A tyrosine jutting from a helix marked one end of the binding site on the target, a putative pre-16S rRNA nuclease from candidate division WOR_3 bacterium SM1_77. Beyond it ran a strip of methionine, alanine and isoleucine side chains, bordered by charged residues.

The target sequence was: MRIMAIDYGLKRVGVAITDALCTIAQPLLTIEPRSASALIKRLKCIAQENEVGLIILGNPLSLQGKSTEMSNRIERFLKKLRRSIDVEVVLWDERYVSKYAMNRMRSLGISGKKEEIDRIAAAIILDEYLESKRA

The starting design was a helical minibinder of 90 residues: SAIDKLFRWLLEVLAMQEEVGGGARSSEIKAQLFRLFKKVFRSMDDIVESAMREDAGEKVSPEEIKALQQQLKDLEKKVKEMRKKVEAEN

Every structure and binding outcome described here was predicted by computer, and none was measured. Each variant was made from the reference, meaning the best design up to that point, and compared with it.

At the start, the binder's first helix laid F7, L11 and L14 around target M105. Its second helix ran from target I24, past I124, to that tyrosine, Y100.

L10F/G21F was a far poorer predicted binder than the starting design. Both positions lay in the first helix, where L10 had no consistent partner and G21 only grazed target Q26. The variant could not be placed reliably on the target. Two added rings may have crowded the helix, but the old contacts did not explain the result.

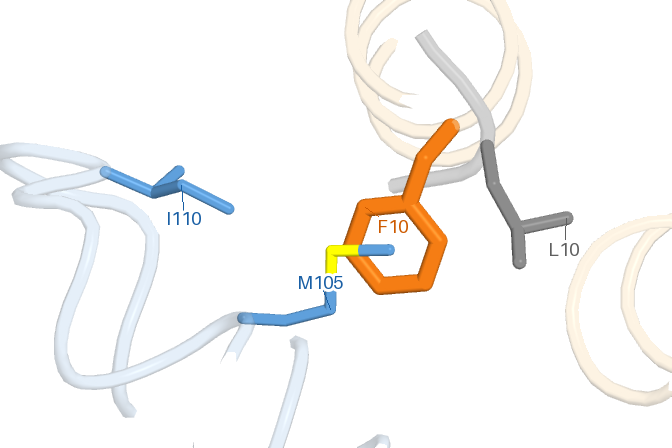
Close-up of L10F near target M105 and I110, with the old side chain gray, the new one orange and target residues blue. Dashes in these pictures mark polar contacts in a single prediction; the text counts only contacts that most of the models share.

With M44E, computed binding went down sharply. M44, in the second helix, had rested against target A101, and without it no dependable complex was predicted. A small nonpolar partner offers a carboxylate nothing in return for lost water, so burying the charge was the likely cost.

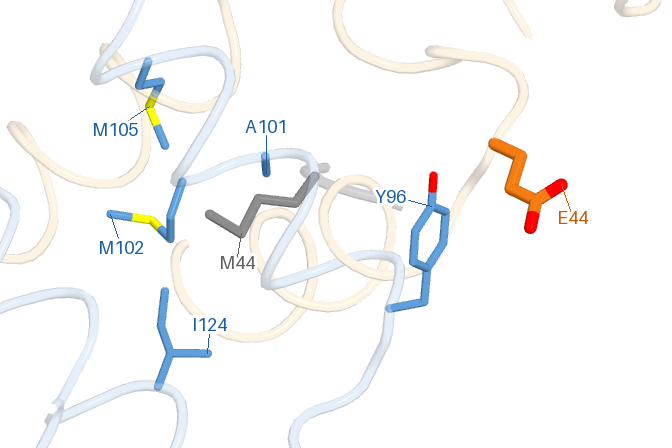
M44E overlaid on the reference pose, with target A101, M102, M105 and I124.

The predicted effect of L14K/F37Y was strongly negative. Binder L14 had covered target M105 and I120, while F37 had lain on target A123, I124 and D127. The variant's position was uncertain. A charge and a hydroxyl probably suited this largely greasy surface poorly, although their effects could not be separated.

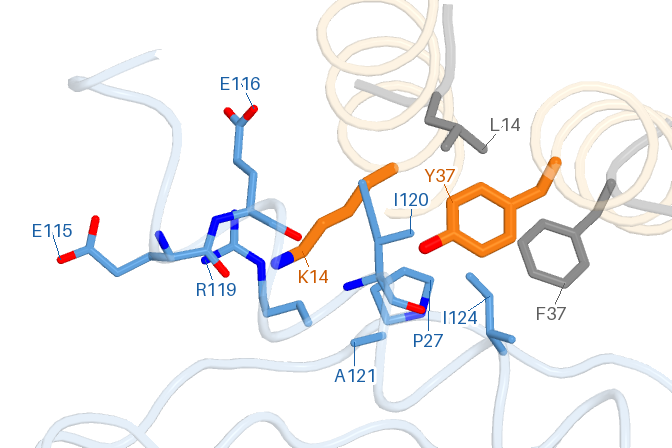
L14K/F37Y overlaid on the reference pose, with target P27, E116, I120 and I124.

R8K made a poorer predicted binder. The arginine in the first helix had leaned on target L108, which the shorter lysine hardly reached. The binder also shifted, and its F34 moved from target I24 to P27 and A123. Since the charge was unchanged, arginine's length or flat end group probably mattered.

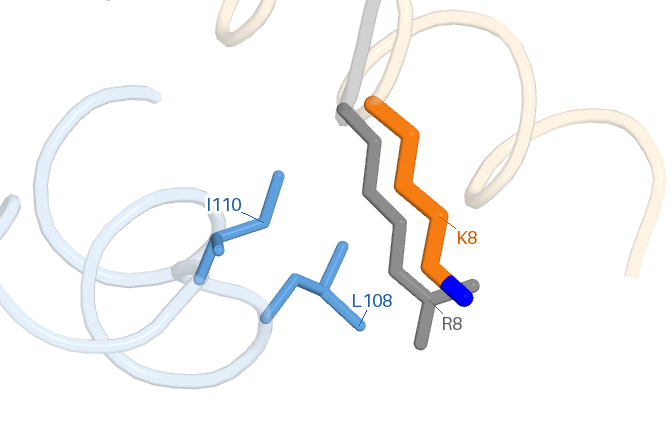
R8K beside target L108 and I110.

Computed binding went up greatly with F34Y, which became the reference. In the second helix, phenylalanine had touched target T23, I24 and R134. Tyrosine concentrated on R134, lying against it and adding a hydrogen bond. That pairing of ring and hydroxyl plausibly suited the polar rim of the site. Elsewhere, binder L10 gained contact with target M105, while D55 lost its salt bridge to target R104.

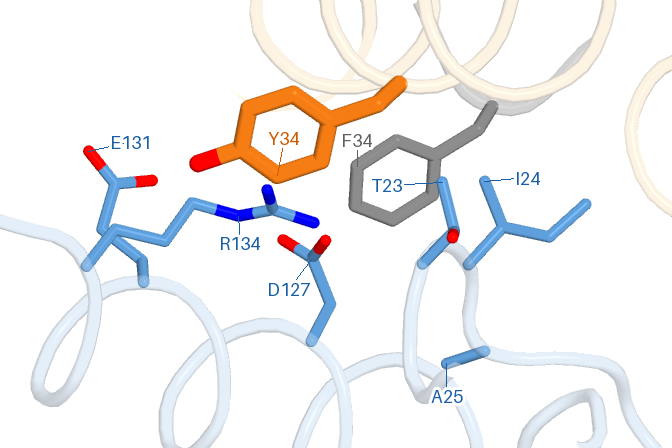
F34Y with target T23, I24, E131 and R134.

D45K was a much poorer predicted binder than this new reference. The aspartate, in the second helix, had formed a salt bridge with target R95 and touched V97. Lysine paired with target E128 instead, the binder moved, and its D4 lost target R104 and L108. The replacement salt bridge apparently could not make up for the arrangement it disturbed.

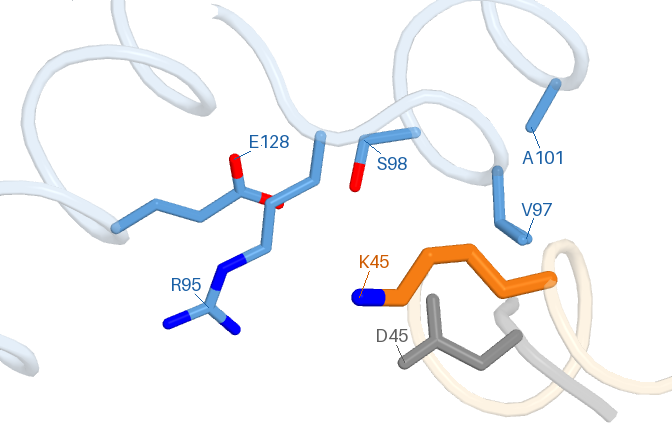
D45K with target R95, V97 and E128.

A15V had a large negative predicted effect. The alanine in the first helix had only brushed target E116 and I120. Valine reached target K113, but binder R8 lost its hold on target L108, including a backbone hydrogen bond, and L14 left target M105. In this setting, the branched side chain may have unseated its neighbours.

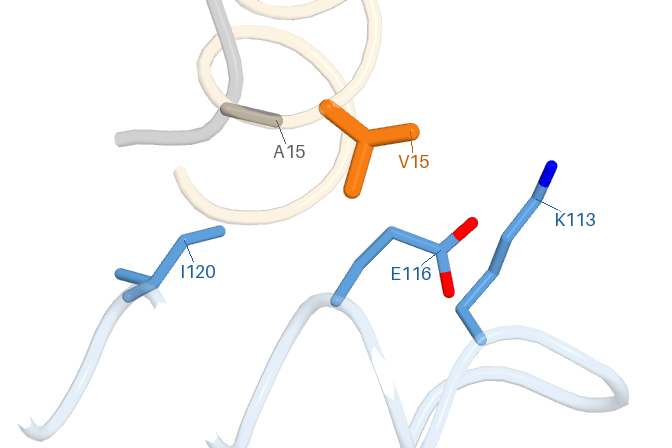
A15V with target K113, E116 and I120.

For L11I/D55S, computed binding went far down. Isoleucine kept the same target partners as leucine: M105, K113 and I117. Serine, however, lost the hydrogen bond from binder D55 to target Y100, and Y34 no longer lay against target R134. The contacts cast more suspicion on D55S, though the pair did not isolate it.

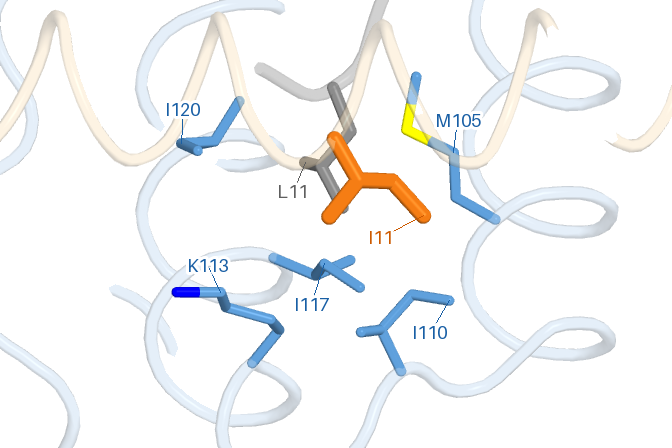
L11I among target M105, K113 and I117.

E18F gave a better predicted binder and joined F34Y in the reference. The glutamate in the first helix had made a salt bridge with target R119, but sat near the like charge of target E116. Phenylalanine kept the contact with target P27 and spread onto I120, A123 and I124. Covering this nonpolar patch and removing the repulsion seemingly outweighed the loss of that salt bridge and of another between binder K38 and target E131.

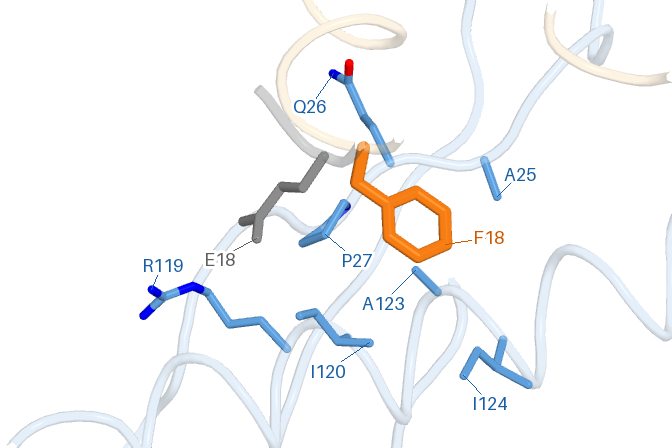
E18F with target P27, R119, I120, A123 and I124.

L11F left computed binding about level, so the reference kept its leucine. The ring retained target M105 and I117 and also reached I110, K113, E116 and I120. There was evidently room for a larger hydrophobic residue, but touching more of the target brought no predicted advantage.

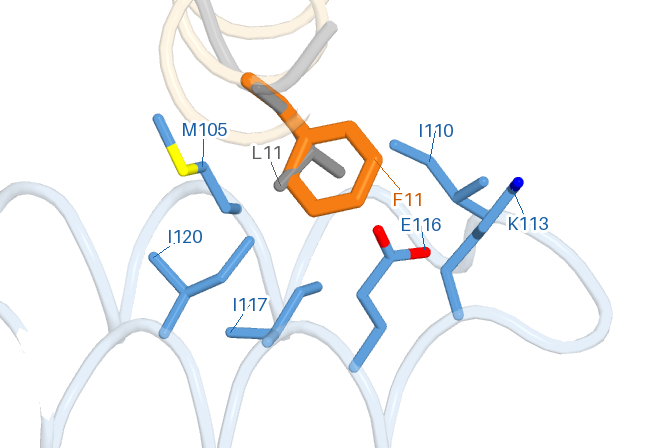
L11F among target M105, I110, I117 and I120.

The predicted effect of A15V/F41K was positive, and both changes entered the reference. F41, in the second helix, had lain on target I124 and D127, whereas lysine formed salt bridges with target D127 and E131. Binder V15 touched target E116, and F18 gained a backbone hydrogen bond to target Q26. Matching the acidic patch was a plausible source of the gain. Still, A15V had been tried alone only before E18F was present, so its role here was unknown and neither change could take sole credit.

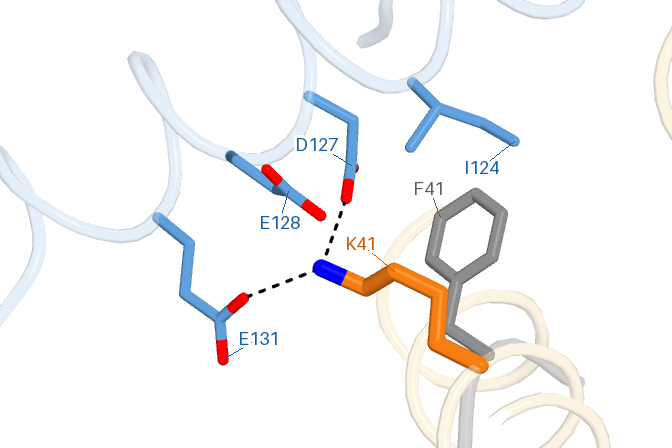
F41K with target I124, D127, E128 and E131.

F37M was roughly neutral for predicted binding and was not kept. The ring in the second helix had rested on target I124 and D127, while methionine merely skimmed D127. Those ring contacts therefore seemed dispensable in this design.

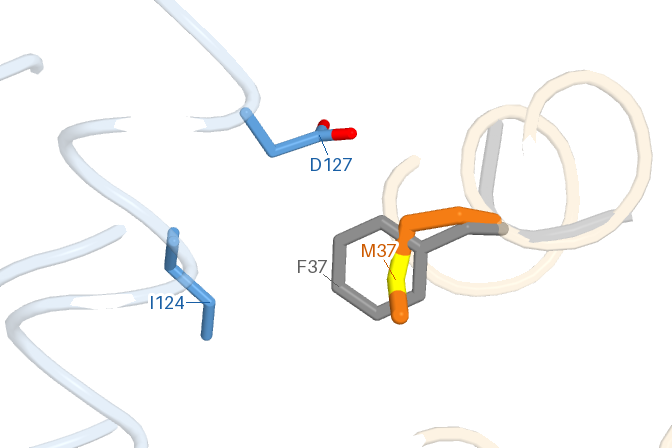
F37M beside target I124 and D127.

D55Q sent computed binding steeply down. Glutamine lost the hydrogen bond to target Y100 and found no lasting partner. The binder shifted, with L11 leaving target I117 and L14 leaving target M105. Consistent with the earlier serine variant, this suggested that a short carboxylate helped hold the binder in place in a way that neutral polar groups did not.

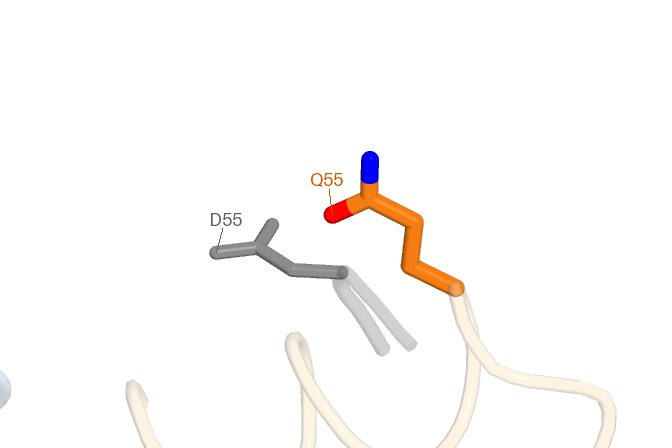
D55Q with the reference binder overlaid on the new pose and no target residue near enough to draw.

K38R made little difference to computed binding, and the reference stood. Lysine, in the second helix, had scarcely met target E131, whereas arginine bridged to both D127 and E131. It also approached target R134, and binder K41 came near target R95, so repulsion may have cancelled the new attraction.

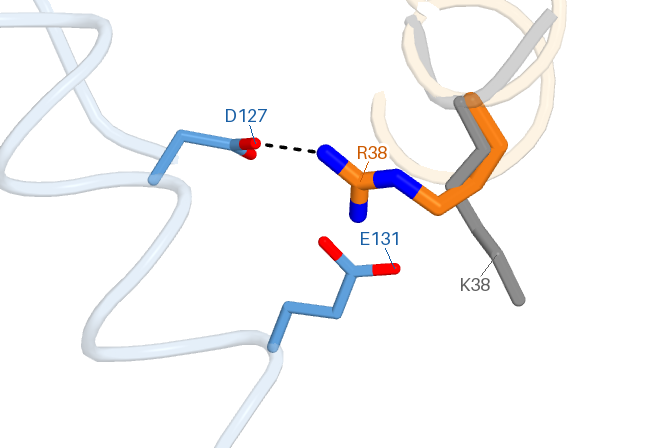
K38R with target D127 and E131.

F18T/D45F produced a far poorer predicted binder. Threonine gave up the ring's contacts with target Q26, P27, I120 and A123. Binder F45 spread over target V97, S98, A101 and E128, but the salt bridge to R95 was gone and the binder moved. Either loss could have been responsible.

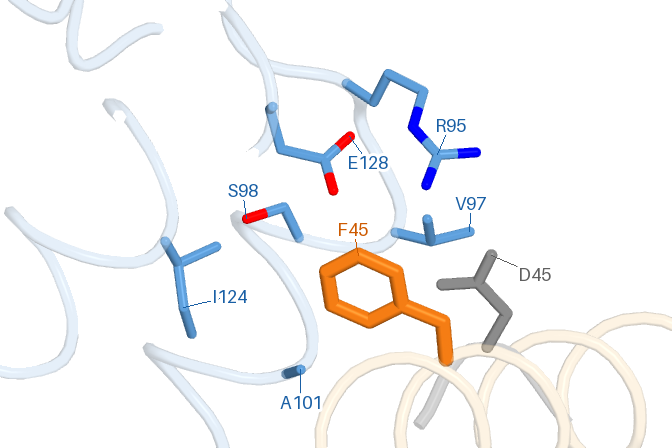
D45F with target R95, V97, S98, A101 and E128.

With Y34E, the predicted effect was heavily negative. The tyrosine had lain against target R134, and the variant had no reliable placement. Glutamate might have seemed a natural partner for arginine, but it removed the ring and brought negative charge near target D127 and E131, either of which may have hurt.

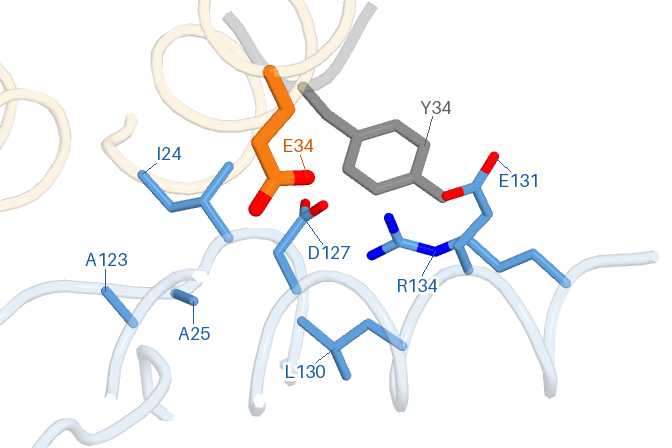
Y34E overlaid on the reference pose, with target I24, D127, E131 and R134.

Computed binding went down a long way with L14H/K30S. Binder L14 had covered target M105 and I120. Histidine kept I120 but turned toward target P27, E116 and R119, hydrogen bonding to the arginine. In the second helix, K30 had made a salt bridge with target D19 and lain along T23 and I24, a loop that serine only grazed. The binder shifted, and the blame could not be divided between the changes.

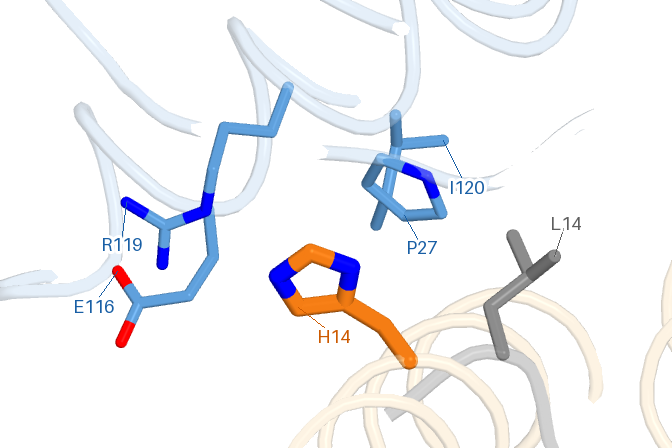
L14H with the reference binder overlaid on the new pose, near target P27, E116, R119 and I120.

The best design overall carried A15V/E18F/F34Y/F41K. It was a far better predicted binder than the start, and its interface was modelled with confidence.

Its sequence was: SAIDKLFRWLLEVLVMQFEVGGGARSSEIKAQLYRLFKKVKRSMDDIVESAMREDAGEKVSPEEIKALQQQLKDLEKKVKEMRKKVEAEN

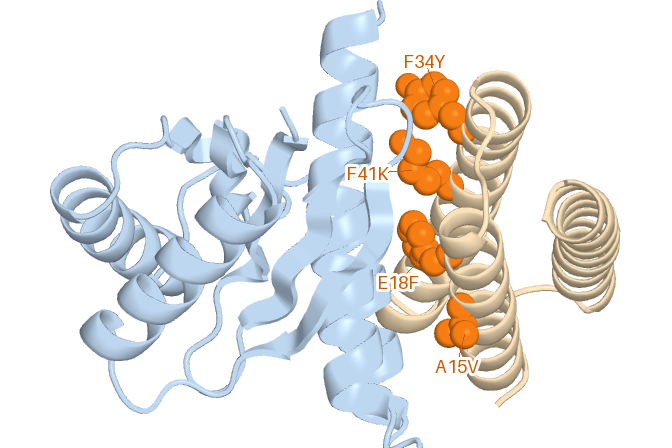
The final complex, with the target pale blue, the binder pale orange and the A15V/E18F/F34Y/F41K side chains as orange spheres.

Taken together, the predictions favored a hydrophobic face on the binder's first helix, with F7, L10, L11 and L14 around target M105 and a phenylalanine at 18 over target P27, I120 and A123. Arginine was preferred to lysine at binder position 8. On the second helix, they favored tyrosine at 34 against target R134, methionine at 44 on target A101, and aspartates at 45 and 55 for target R95 and Y100. Lysine at 41, facing target D127 and E131, was favored together with valine at 15 once F18 was present, although that valine had been harmful alone in an earlier design.

Binder positions 11, 37 and 38 tolerated phenylalanine, methionine and arginine respectively, without gain. The predictions argued against glutamate at 34 or 44, a reversed charge at 45 and a neutral amide at 55. Less directly, because the changes came in pairs, they also argued against polar residues at 14 and added rings at 10 and 21.